# Recognition of a helix-turn-helix regulator by a helical minibinder

The target is a helix-turn-helix transcriptional regulator from Gordonibacter sp., and the sequence used here may represent one domain of the protein.

Target sequence: MLTIAAVFALNESTFAQRRIFADLDLSMPEQSMFASIDAGCTTLGQQRGLTTREVEVLQLLCKGRSTSYIAESLFISENTVRSHAKHIYAKLDVHSKQKILDLIAAH

Its binding site is formed by several helices and their connecting loops, with hydrophobic side chains lying among charged groups and exposed backbone. The starting design, a minibinder of 76 residues, addressed this surface with its first two helices and the loop between them.

Starting sequence: SDEEDRRVRERAFRLYARKQGRRIVRKVRRKRRLGLPVTPEDIAEFIAYLEKLYAIAPDERSKRLVERFIERLEAA

This is the structural model for those sequences.
Amino acid sequence: MLTIAAVFALNESTFAQRRIFADLDLSMPEQSMFASIDAGCTTLGQQRGLTTREVEVLQLLCKGRSTSYIAESLFISENTVRSHAKHIYAKLDVHSKQKILDLIAAH
Amino acid sequence: SDEEDRRVRERAFRLYARKQGRRIVRKVRRKRRLGLPVTPEDIAEFIAYLEKLYAIAPDERSKRLVERFIERLEAA
Repeated sequence: MLTIAAVFALNESTFAQRRIFADLDLSMPEQSMFASIDAGCTTLGQQRGLTTREVEVLQLLCKGRSTSYIAESLFISENTVRSHAKHIYAKLDVHSKQKILDLIAAH
Repeated sequence: SDEEDRRVRERAFRLYARKQGRRIVRKVRRKRRLGLPVTPEDIAEFIAYLEKLYAIAPDERSKRLVERFIERLEAA
């Protein structure tokens, strides 16, 4: 058991010796992309006065989730999702989800 | 709509892939500027990562974007 753990630790240590590349996320790209979207939406929400619920809706919008998916995920109606989206668009001064992605990329 | 949602996912991928590709190229250039070797193993690992991005790319434009970064990395 300890010998196997020591082998894994040595492998991890050897990989970490590439210090210049240590901050690159070489894990599963899809999971890293979603985490990046979540963080960008949180930052943008703080900057533009979005509510906590509006940030949750924004995150799912930027992942390309449908209105019905968002409604089910957040336990609200589709009309409520559309209302949140209208408020989000107004607060961000945008007219499309693609523009929201551009704002996230700028931050 | 389903089409708008698909386009959002496509654009999100390209923004992310562009960011990651630029980060990889800059880090390789930094290592060389510091006089440190960039080993074949380093390059192979970065290419394997970019190939993972290629495999999940949602459309042809996104695939071409990833291919351009692979080419830049091989030329660097």

All structures and outcomes below are predictions of a computational model and have not been checked by experiment. Each mutant was made from, and compared with, the best design up to that point, called the reference. Mutations always refer to the binder.

## L15M and Q20R

The modelled interface deteriorated sharply with L15M and Q20R. In the first helix of the binder, Leu15 had rested against the target's Leu101 and Ala105, while Gln20 only grazed the target's Asp25. Methionine is more flexible than leucine, and arginine adds length and charge. The mutant could not be placed reliably on the target, so neither mutation could be singled out.

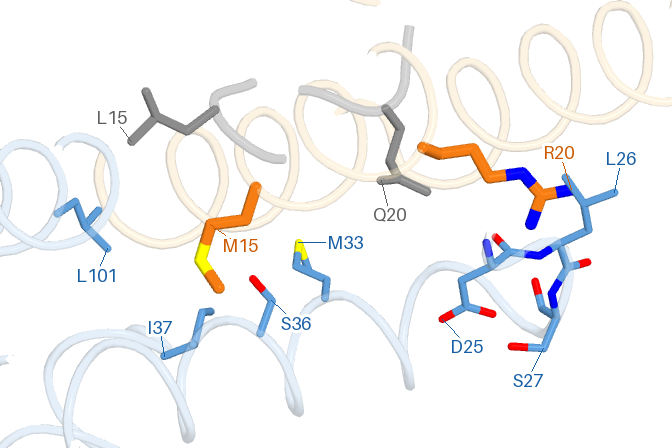
L15M and Q20R laid onto the reference pose near target Asp25, Met33 and Leu101, with old side chains gray, new ones orange and target residues blue. Throughout, dashed lines are the polar contacts of just the one model drawn; only those that persist from model to model count as bonds in the text.

## Q20H and R23W

The mutant carrying Q20H and R23W underperformed badly in silico, and its binding mode was uncertain. Arg23, in the binder's first helix, had formed a salt bridge with target Asp23, hydrogen-bonded to that residue's backbone and leaned on target Leu24. Tryptophan cannot form the salt bridge, a plausible cost, although the histidine at binder position 20 may also have contributed.

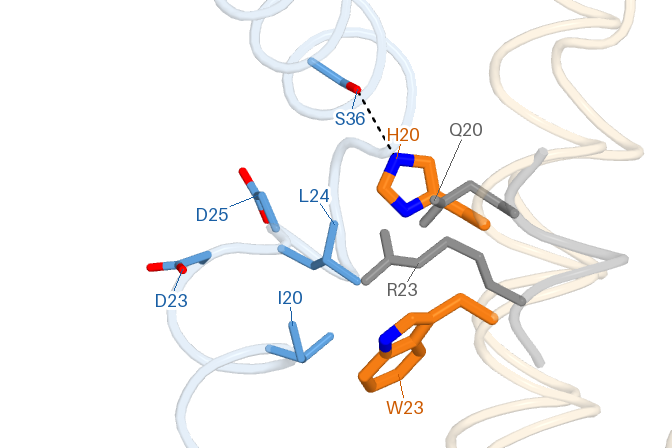
R23W and Q20H beside target Asp23, Leu24 and Asp25.

## E4Q and F46Y

Combining E4Q with F46Y caused a severe deterioration of the modelled interface, leaving no dependable pose. The binder's Glu4, near its amino terminus, had been in marginal contact with target Lys97. Phe46, on its second helix, had sat against the target's Phe21, Leu24 and Leu26. A tyrosine hydroxyl could be costly to bury among such nonpolar groups, but its effect was not separated from the loss of charge at position 4.

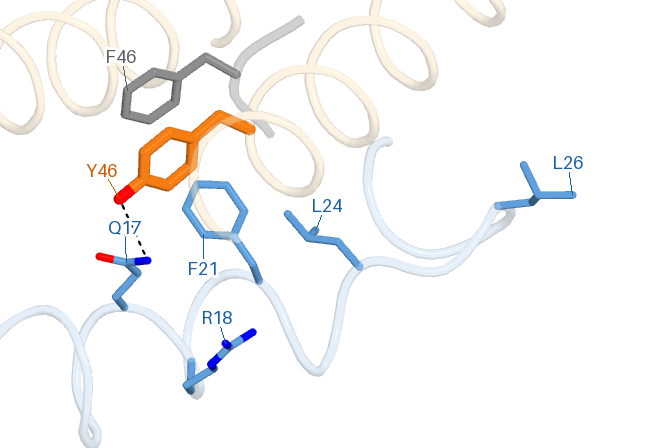
F46Y with target Phe21, Leu24 and Leu26.

## E4M and Q20D

The E4M and Q20D mutant fell far below the reference in silico and could not be docked with confidence. Methionine removed a negative charge near target Lys97, and aspartate introduced one near target Asp25. Both changes might be electrostatically unfavorable, but the original contacts were too slight to explain so large an effect.

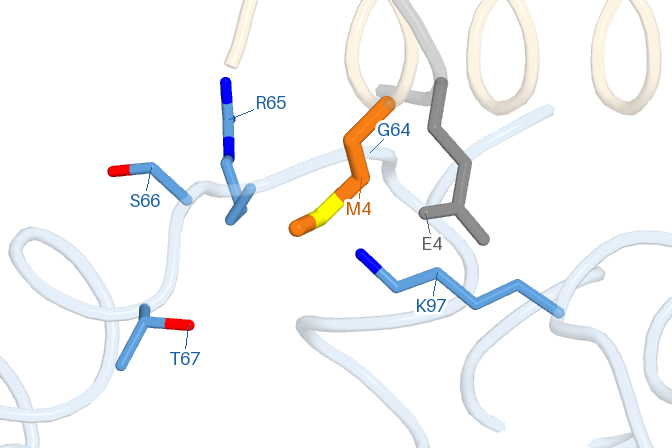
E4M laid onto the reference pose near target Gly64, Arg65 and Lys97.

## K31Y and D42H

With K31Y and D42H, the modelled interface improved, and this mutant became the reference. Lys31, late in the binder's first helix, had touched the target's Ile20 and Phe21. Tyr31 kept the contact with target Ile20 and added a hydrogen bond to its backbone. On the second helix, Asp42 had merely brushed target Phe21, whereas His42 lay against target Gln17, Ile20 and Phe21 and hydrogen-bonded to the Gln17 backbone.

The binder's Lys27 also reached target Ile20, while its Glu45 lost contact with target Leu26. Both new side chains combine a ring with a polar group, which probably suited a patch where hydrophobic residues adjoin accessible backbone. The gain belonged to the pair.

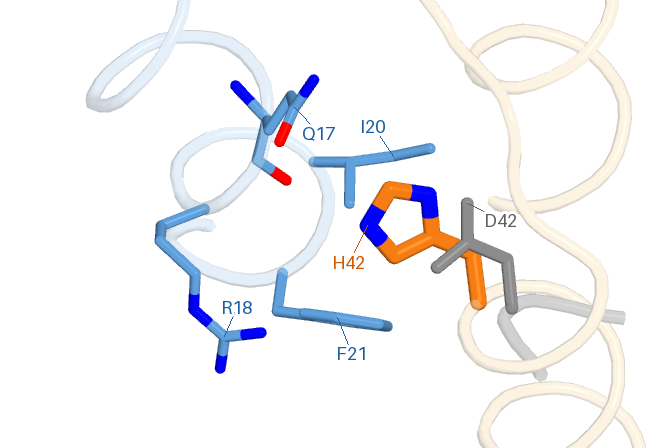
D42H with target Gln17, Arg18, Ile20 and Phe21.

## A12L and L53M

The mutant with A12L and L53M outperformed the reference in silico and replaced it, retaining Tyr31 and His42. Ala12, in the binder's first helix, had reached only target Leu101. Leucine extended that contact to the target's Met33, Phe34 and Ile37, apparently filling hydrophobic space that a methyl group had left open. On the second helix, Met53 settled against target Pro29, which Leu53 had scarcely reached in the preceding reference. Fuller nonpolar packing was the likely benefit, although its division between the mutations was unknown.

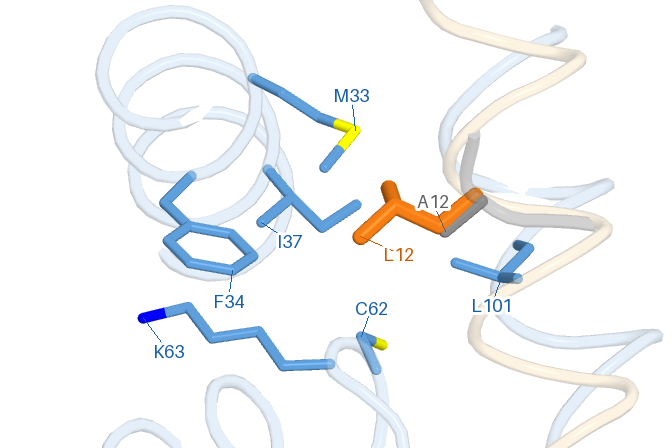
A12L among target Met33, Phe34, Ile37 and Leu101.

## R7H and Y16I

Introducing R7H and Y16I made the modelled interface deteriorate greatly, and no reliable pose emerged. In the binder's first helix, Arg7 had only skimmed target Gln98, but Tyr16 had covered the target's Ser32 and Met33 and hydrogen-bonded to the serine. Isoleucine is shorter, branched near the backbone and without a broad ring face, making it the more likely, though unproven, cause.

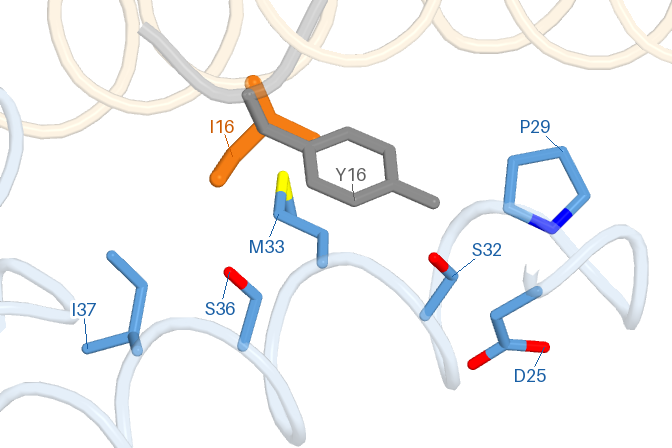
Y16I near target Pro29, Ser32 and Met33.

## Q20H and I56Y

Together, Q20H and I56Y underperformed by a wide margin in silico. The binder's His20 preserved the hydrogen bond that Gln20 made in this reference to the backbone of target Asp25. On the second helix, Tyr56 kept the contacts of Ile56 with target Pro29 and Glu30, and also reached Met33. The binder's Tyr16 gained contact with target Pro29, but its Phe13 lost target Met33 and its Glu4 lost target Lys97. The larger ring may have crowded its neighbors, although these shifts did not clearly account for the size of the decline.

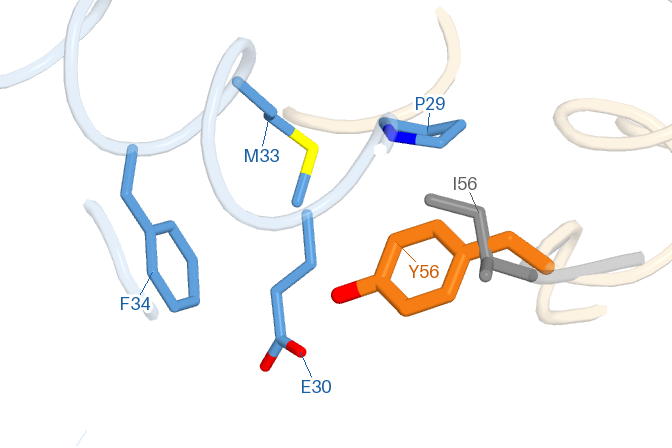
I56Y beside target Pro29, Glu30, Met33 and Phe34.

## Y16F and K52Q

The modelled interface was essentially unchanged by Y16F and K52Q, and the reference was kept. The binder's Phe16 gave up the hydrogen bond to target Ser32 but stayed against Ser32 and Met33 and added Pro29. Gln52, on the second helix, touched target Pro29 as lysine had. Unless the mutations offset each other, the ring at position 16 mattered more than its hydroxyl, and the charge at position 52 was dispensable.

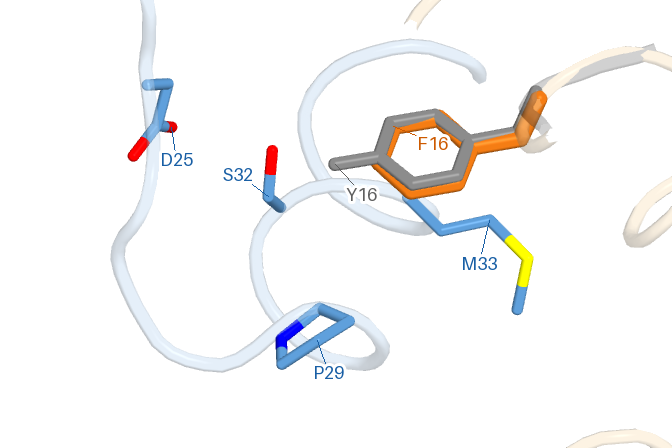
Y16F with target Pro29, Ser32 and Met33.

## K19N and R23N

A large deterioration of the modelled interface followed K19N and R23N, both in the first helix. Lys19 had lightly touched target Ser36, whereas Asn19 made no lasting contact. Arg23 had hydrogen-bonded to the backbone of target Asp23 and lain along target Leu24; Asn23 lost the bond and only grazed the leucine. The binder's Lys27 picked up a contact with target Leu24, but asparagine seemed too short to replace the original side chains.

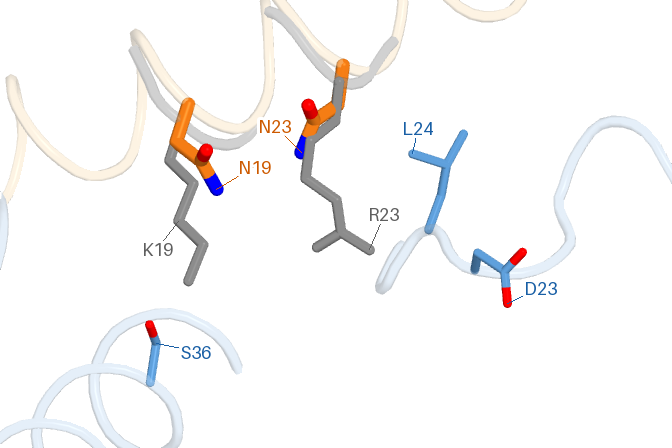
R23N and K19N near target Asp23, Leu24 and Ser36.

## L15F and K52L

The L15F and K52L mutant underperformed heavily in silico, with no trustworthy placement on the target. The binder's Leu15 had fitted against target Leu101 and Ala105, and its Lys52 against target Pro29. Since both methionine and phenylalanine at position 15 appeared in poor mutants, that spot may favor the shape of leucine, but each had been accompanied by another mutation.

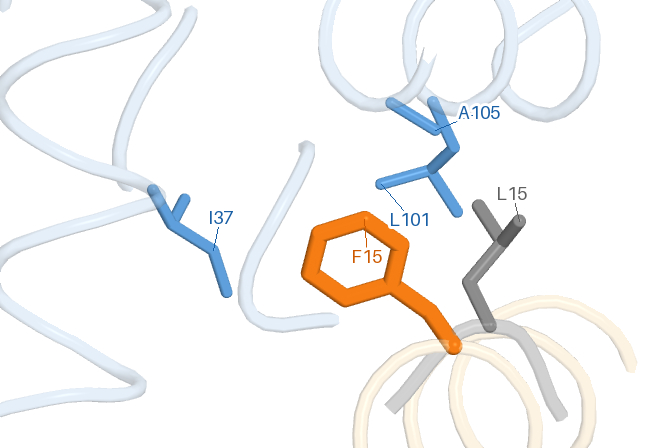
L15F with target Ile37, Leu101 and Ala105.

## V8L and Y16R

With V8L and Y16R, the modelled interface deteriorated drastically and the pose became uncertain. Val8, early in the binder's first helix, had nestled against the target's Cys62, Gly64 and Lys97, where leucine may have been too large. Arginine at binder position 16 put a flexible, charged chain in place of the ring over target Ser32 and Met33. Either change could have been responsible.

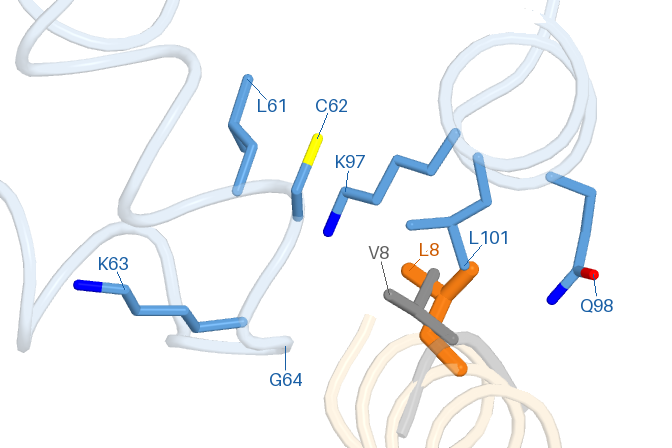
V8L near target Cys62, Gly64 and Lys97.

## R7I and V38T

The mutant bearing R7I and V38T performed on a par with the reference in silico and was not carried forward. The binder's Ile7 made fuller contact with target Gln98 than arginine had, while the more polar Thr38, in the loop, weakened valine's contact with target Ile20. Binder Leu12 gained target Lys63, and binder Lys19 hydrogen-bonded to target Ser36. However, the binder's Arg11 and Leu15 lost target Leu101, and its Glu4 lost target Lys97. Gains and losses appeared to cancel.

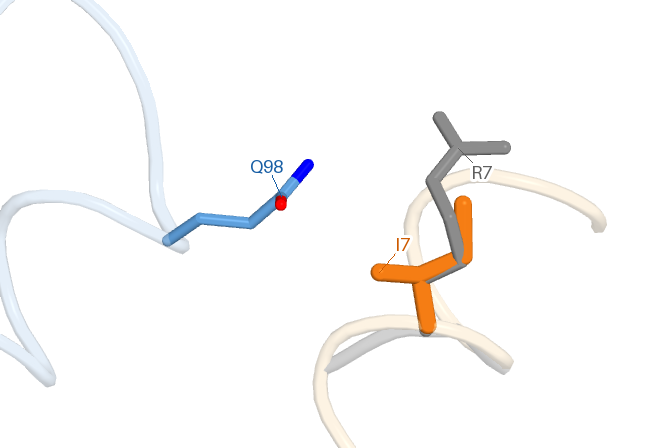
R7I beside target Gln98.

## V8P and K19R

Pairing V8P with K19R led to marked underperformance in silico, without a well-defined complex. Proline lacks a backbone amide hydrogen and could have distorted the binder's first helix where it met target Cys62, Gly64 and Lys97. Arginine at position 19 conserved the charge near target Ser36 and seemed the milder change, though it was not tested alone.

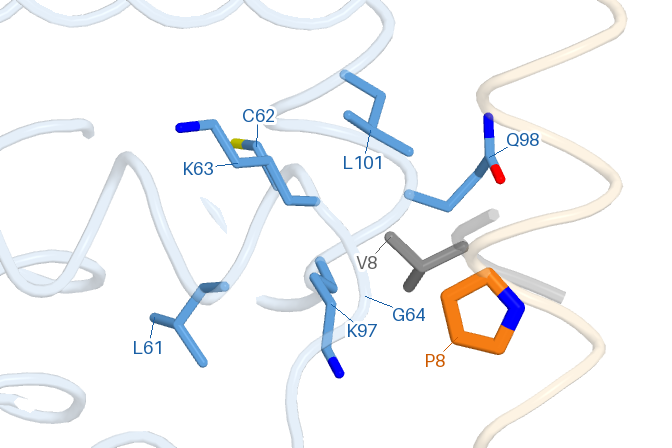
V8P near target Cys62, Gly64 and Lys97.

## E4K and F46L

The modelled interface deteriorated with E4K and F46L. The binder's Glu4 had lain against target Lys97, whereas Lys4, bearing the same charge as that residue, held no steady contact. Binder Phe46 had spanned the target's Ile20, Phe21, Leu24 and Leu26, but Leu46 reached only Phe21 and Leu26. The binder's His42 gained contact with target Gln17, while its Glu45 lost both a salt bridge to target Arg18 and its contact with Phe21. Charge reversal and reduced hydrophobic coverage may each have contributed.

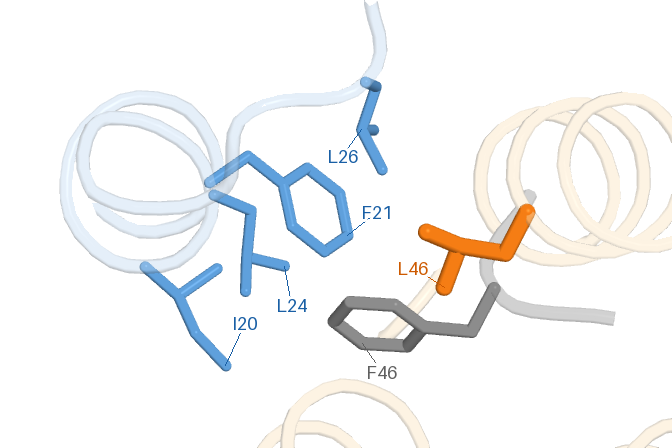
F46L with target Ile20, Phe21, Leu24 and Leu26.

## I24V and F46L

The I24V and F46L mutant underperformed in silico. In the binder's first helix, Val24 skimmed target Leu24 where Ile24 had skimmed target Leu26. Binder Leu46 retained only target Phe21. The binder's Arg23 gained a salt bridge to target Asp23 and its Tyr31 reached target Arg19, but its Gln20 lost the hydrogen bond to target Asp25, and Glu45 again lost the bridge to target Arg18. Two declines sharing F46L suggested that leucine was too small for this patch.

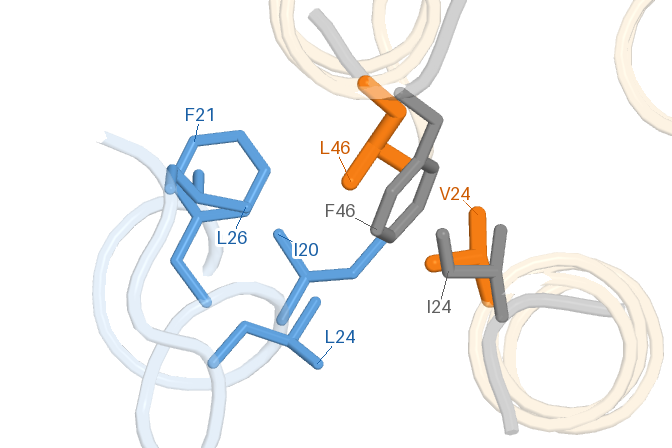
F46L and I24V near target Ile20, Phe21, Leu24 and Leu26.

## The resulting design

The best design carried A12L, K31Y, D42H and L53M. It far outperformed the starting design in silico, and its interface was predicted with confidence.

Final sequence: SDEEDRRVRERLFRLYARKQGRRIVRKVRRYRRLGLPVTPEHIAEFIAYLEKMYAIAPDERSKRLVERFIERLEAA

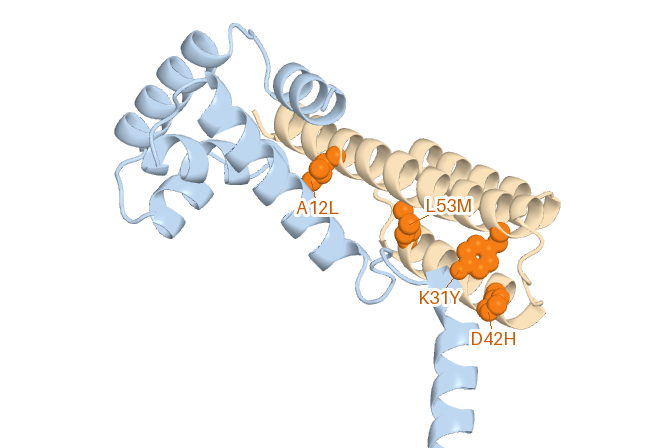
The final complex, with the target pale blue, the binder pale orange and side chains that differ from the start as orange spheres.

## What the target asks of a binder

Because mutations came in pairs, preferences at single positions remain inferences. Along the binder's first helix, the predictions favored a compact valine at position 8 against target Cys62, Gly64 and Lys97, leucine at 12 among target Met33, Phe34, Ile37 and Leu101, leucine at 15, and an aromatic ring at 16 over target Ser32 and Met33. Around target Ile20 and Phe21, they favored phenylalanine at binder position 46, together with rings able to hydrogen-bond to backbone at 31 and 42. Methionine at 53 and isoleucine at 56 suited the surface around target Pro29.

The favored design also kept polar anchors: binder Asp5, Arg11 and Glu45 paired with target Lys97, Asp102 and Arg18, respectively, while binder Arg9, Gln20, Arg23 and Lys27 bonded to target backbone. Binder positions 7 and 52 appeared to allow some variation. The predictions argued against leucine or proline at 8, loss of the ring at 16, leucine or tyrosine at 46, tyrosine at 56, and replacement of Leu15, Gln20 or Arg23, with weaker grounds for preserving the negative charge at 4.